Q: How does a small protein grip a mostly helical surface where greasy side chains lie among charged ones? The target is the transposon-encoded protein TnpV from Bacillota, and the binder is an 84-residue minibinder.

Target: MDMPKHITDEKTGISYTLQGDYYLPNLVLLEQEHYELGRFARLKYRYLQNCHKALLASMRVDCSLNRYLHEVDEECEEVFSRLVKELSEKEGVTEKLKVNNQMEWVRRMNSIRNRVEEIILKEYVYV

Starting binder: SMMARIKRLIEQLPEEQRPKYREKAEAIERAIENGASEEEQRSLLEALLDMVEFALREAARKARGLDSLVRRVLNGDFDAAASQ

A: It has to cover nonpolar patches while leaving nearby charges with partners or water. Here the binder's third and fourth helices make most of the contacts. Every structure and binding outcome we discuss is a computed prediction, not a measurement.

Q: The first trial is L74→I in the binder's fourth helix. The leucine lies against target E86 and L87, with a backbone hydrogen bond to K90. Before I order it, does it hurt binding?

A: No, it is predicted to be essentially neutral, so the starting design stays. Isoleucine keeps all those contacts, probably because it offers similar nonpolar bulk.

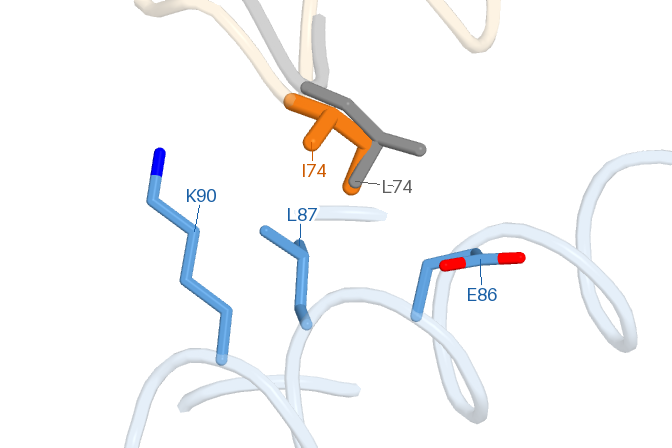
L74→I beside target E86, L87 and K90, with the old side chain gray, the new one orange and target residues blue. Here and below, any dashes link polar atoms that lie close in one sampled model; the text counts only contacts that most of the models share.

Q: Next come F54→V, F78→I and A81→I together. Binder F54, in the third helix, rests on target L55 and Y68; the other two are loop residues without lasting contacts. Characterise the outcome.

A: Predicted binding improves, making this the best design so far. V54 keeps target L55 but gives up Y68, while I78 reaches target I119 and I81 grazes K122. Recruiting the loop may help, but no single edit can be credited.

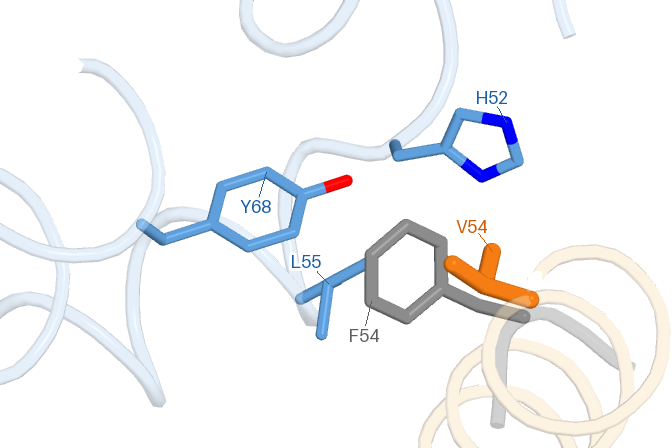
F54→V with target H52, L55 and Y68.

Q: In that loop, binder A80 just brushes target R115 and I119. Does A80→I enhance affinity, reduce it or leave it alone?

A: It reduces predicted affinity, so alanine stays. Isoleucine sits more fully against both residues, but binder L66 loses target R82 and binder V70 loses target E86. Despite other gains, including a salt bridge to target D62, the extra bulk may unsettle the fourth helix.

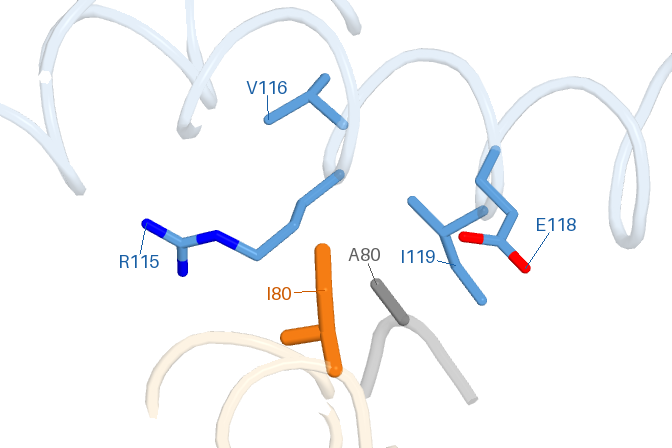
A80→I with target R115, V116, E118 and I119.

Q: Take L66→V, L69→F and D77→E. In the fourth helix, binder L66 touches target E78, V79 and R82, and binder L69 touches target Y124; the loop's D77 has no regular partner. Would binding suffer?

A: No, the prediction is about level, and the set is not kept. V66 holds the same contacts, F69 adds target V79, I119 and E123, and E77 stays unengaged. The contacts don't explain why the wider coverage brings no gain.

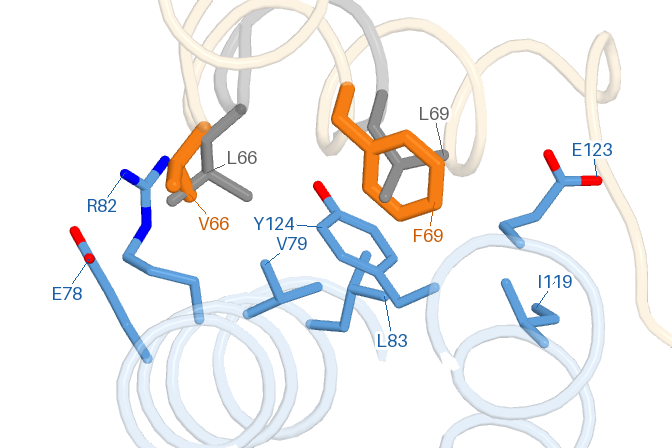
L69→F and L66→V with target E78, V79, R82, L83, I119, E123 and Y124.

Q: Binder V73, on the same helix, nestles against target L83, L87 and I119. How would you describe binding after V73→L?

A: Essentially unchanged in the model, so valine remains. Leucine keeps both target leucines but loses I119, and binder L74 slips off target L87. This greasy patch seems to tolerate a longer side chain without rewarding it.

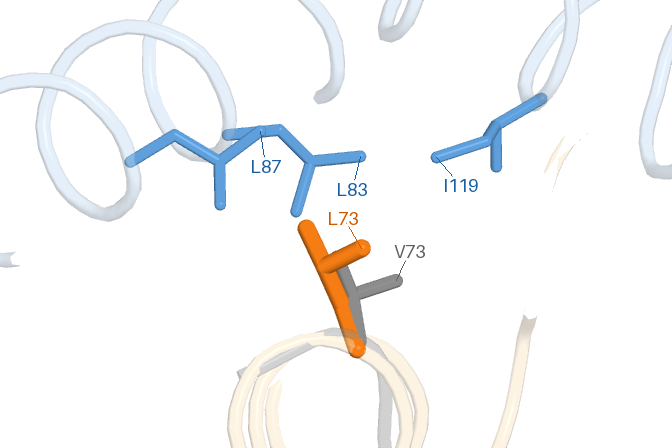
V73→L with target L83, L87 and I119.

Q: Now L69→F alone, where the binder's leucine touches only target Y124. Which category does it fall into?

A: Affinity-enhancing, by prediction, and it joins the best design so far. The ring spans target V79, I119, E123 and Y124. Binder I78 also gains target E123, and binder D79 forms a backbone hydrogen bond with target K122, although binder V73 loses target L87. A broad aromatic face probably fills this largely nonpolar space better. The accompanying edits may have masked that benefit earlier.

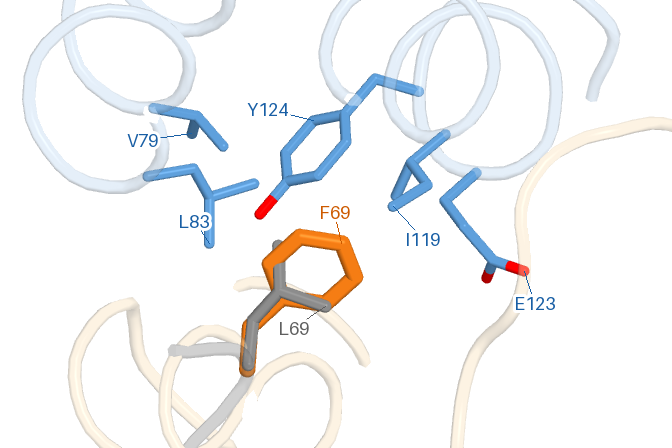
L69→F with target V79, L83, I119, E123 and Y124.

Q: Binder A55, in the third helix, makes no consistent contact with the target. Before A55→L goes on the order sheet, does it do any harm?

A: No, it is predicted to help, and is carried forward. The new leucine only grazes the target's own L55. Binder M51 gains target A54, while binder D50 rests less against target H52. Extra nonpolar cover or a steadier helix could contribute, but such light contact doesn't settle the reason.

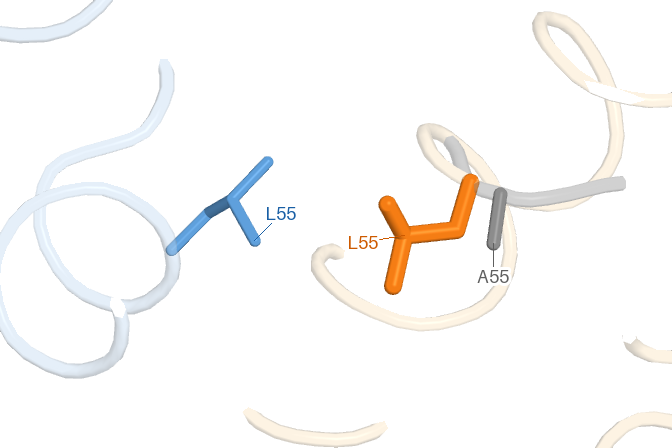
Binder A55→L beside the target's L55.

Q: Binder D67, in the fourth helix, forms a salt bridge with target R82. What happens with the charge reversal D67→R?

A: Computed binding is about unchanged, and aspartate stays. Arginine finds no stable partner, and binder V70 also loses target R82. The bridge apparently contributes little, perhaps because water competes well for both charges.

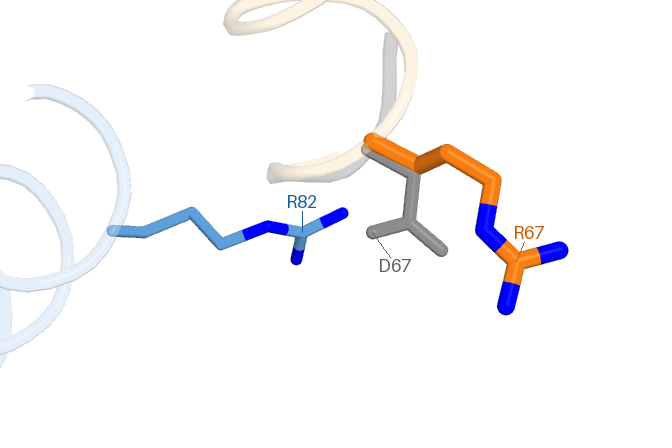
D67→R with target R82.

Q: Binder L66 now lies against target E78 and V79. How do you classify L66→V by itself?

A: Affinity-neutral in the prediction, so it is not adopted. Valine reaches both residues, suggesting that a smaller nonpolar side chain suffices.

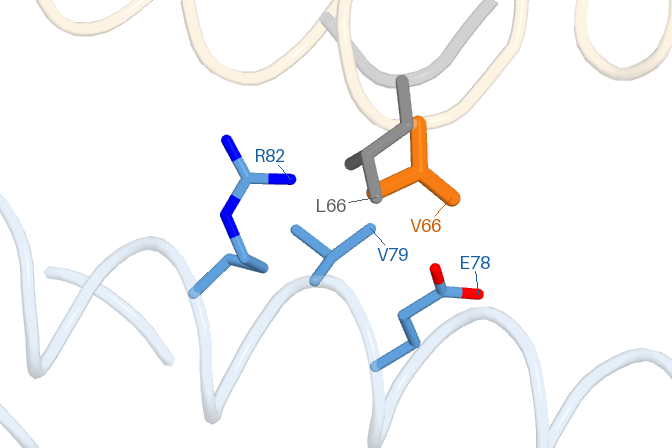
L66→V with target E78, V79 and R82.

Q: Binder M51, in the third helix, covers target A54 and L55. Would M51→Q cost me any binding?

A: Yes, predicted binding suffers, and methionine stays. Glutamine touches the same two residues, so the likely cause is chemistry. Its amide sheds water to lie against side chains that offer no hydrogen bonds in return.

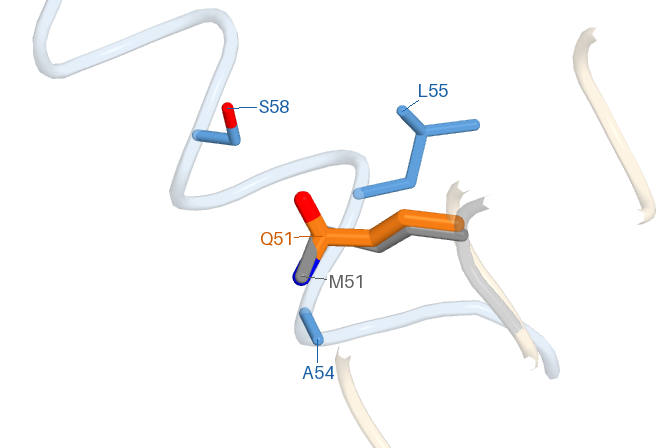
M51→Q with target A54, L55 and S58.

Q: Back to binder L74, against target E86 and L87 and backbone-bonded to K90. Characterise binding with L74→M.

A: Much the same, as modelled, so leucine is retained. Methionine preserves those contacts and also leans on target K90. Like isoleucine, it seems to supply enough nonpolar surface, whatever its exact shape.

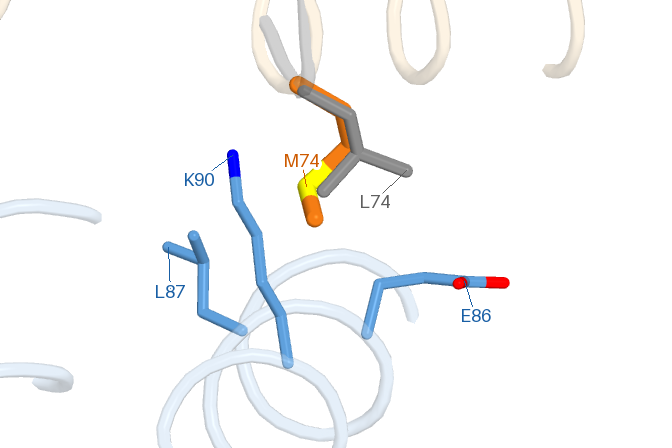
L74→M with target E86, L87 and K90.

Q: This trial combines A47→S, D50→L and L74→N. In the third helix, binder A47 skims target A54 and binder D50 hydrogen-bonds to target H52; binder L74 sits as before. Is affinity enhanced, reduced or unaffected?

A: Predicted affinity is sharply reduced, and the set is dropped. S47 still skims target A54, but L50 loses the histidine, and N74 keeps only the backbone bond to target K90. Losing a hydrogen bond and the cover over target E86 and L87 could both matter; this trial cannot separate them.

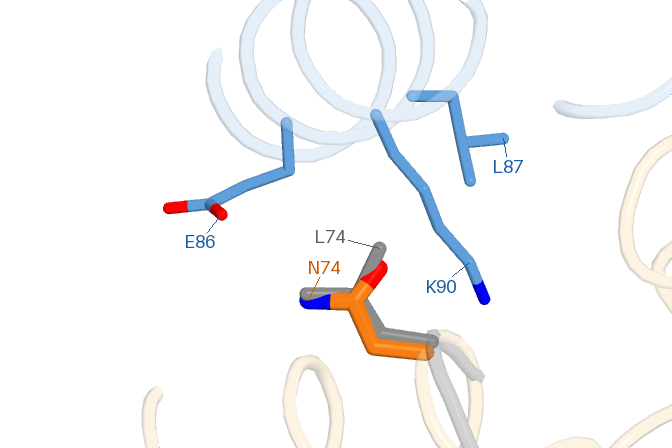
L74→N with target E86, L87 and K90.

Q: Binder R61, in the third helix, makes a salt bridge with target E75 and rests on Y124. If I order R61→N, does binding suffer?

A: No, it is expected to be roughly neutral, and arginine stays. Asparagine loses the bridge but still meets target Y124 and hydrogen-bonds to the backbone of target E123. One polar interaction may be standing in for another.

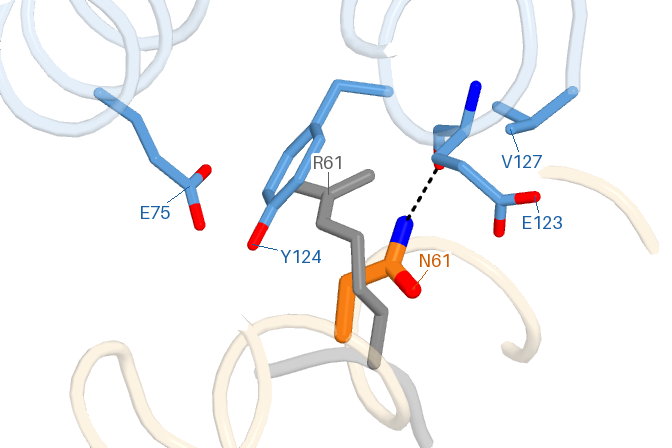
R61→N with target E75, E123, Y124 and V127.

Q: In the second helix, binder Y21 lightly touches target L55 and S58. What is the outcome of Y21→H?

A: Predicted binding hardly changes, so tyrosine remains. Histidine makes no persistent contact, while binder M51 picks up target S58. The tyrosine's glancing contacts probably add little.

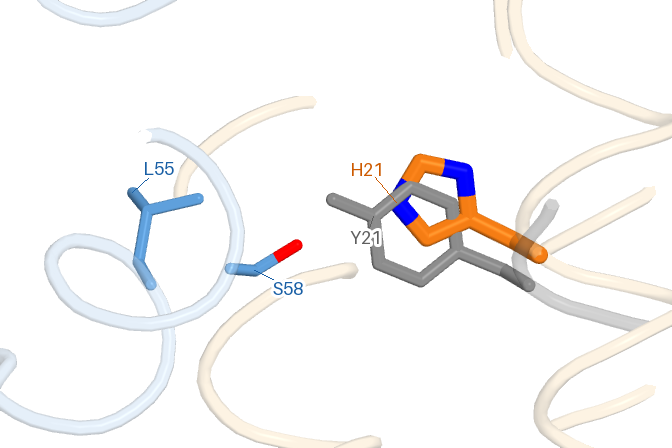
Y21→H with target L55 and S58.

Q: Consider K20→Q, K24→G and V73→A. In the second helix, binder K20 hydrogen-bonds to target S58 and pairs with D62, and binder K24 brushes target S58. Binder V73 lies on target L83 and I119. Where does this set fall?

A: It is strongly affinity-reducing in the prediction, and is set aside. Q20 keeps the hydrogen bond but loses the salt bridge, G24 touches nothing, and A73 loses target I119. A missing charge pair, a helix loosened by glycine and an underfilled greasy patch are all plausible causes, none of them isolated.

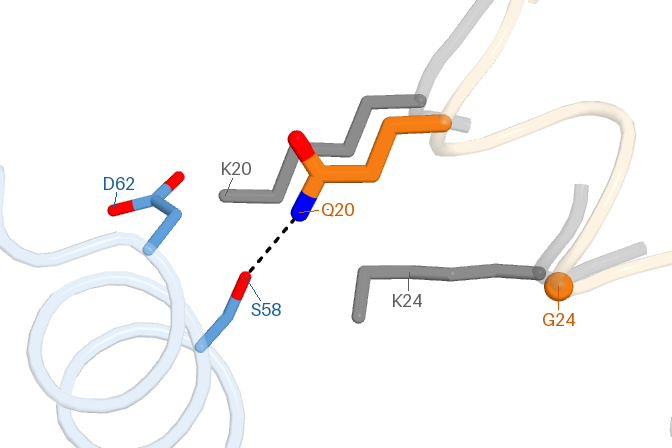
K20→Q and K24→G with target S58 and D62.

Q: With binder K20 bonded to target S58 and D62, would K20→R alone hurt binding?

A: No, it comes out essentially neutral in the model, and lysine stays. Arginine gives up the bond to target S58 but lies against D62 and keeps that salt bridge, so either positive side chain appears to serve.

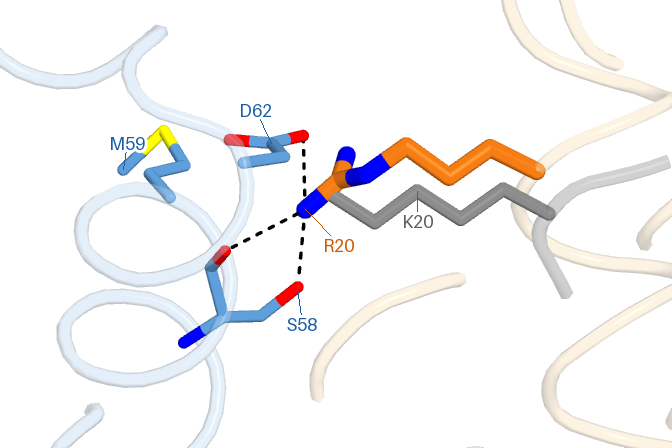
K20→R with target S58, M59 and D62.

Q: Which design is best overall?

A: The one carrying F54→V, A55→L, L69→F, F78→I and A81→I. It is predicted to bind far better than the start, with a confidently modelled interface.

Final binder: SMMARIKRLIEQLPEEQRPKYREKAEAIERAIENGASEEEQRSLLEALLDMVEVLLREAARKARGLDSFVRRVLNGDIDAIASQ

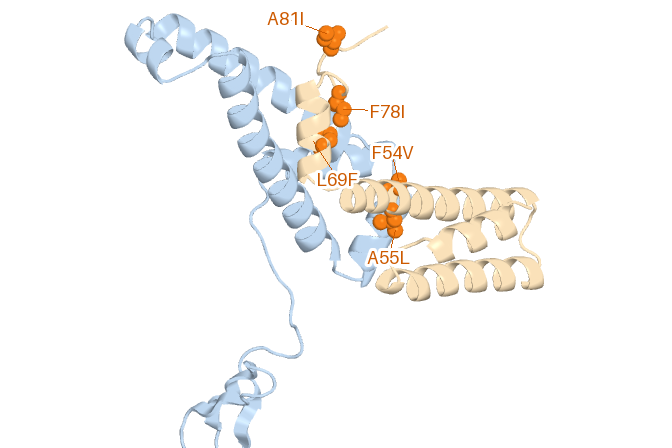
The whole final complex, with the target pale blue, the binder pale orange and side chains that differ from the start as orange spheres.

Q: So what does this target want from a binder?

A: The predictions favor nonpolar cover in two areas. In one, an aromatic ring at binder position 69 spans target V79, I119 and Y124. Around it, binder positions 66, 70, 73 and 74 lay medium-sized hydrophobic side chains along the target helix from E78 to L87, with some freedom of shape at 66, 73 and 74. In the other, binder M51, V54 and L55 gather around target L55, with leucine preferred to alanine at binder position 55.

Among polar contacts, the salt bridges from binder R61 and D67 each look dispensable. It seems prudent to keep a positive charge at binder position 20 for target D62, and binder D50 for target H52, though their worth is never isolated.

The predictions argue against glutamine at binder position 51 and a bulky isoleucine at 80. Less certainly, since these came in combinations, they discourage alanine at 73, asparagine at 74 and glycine at 24.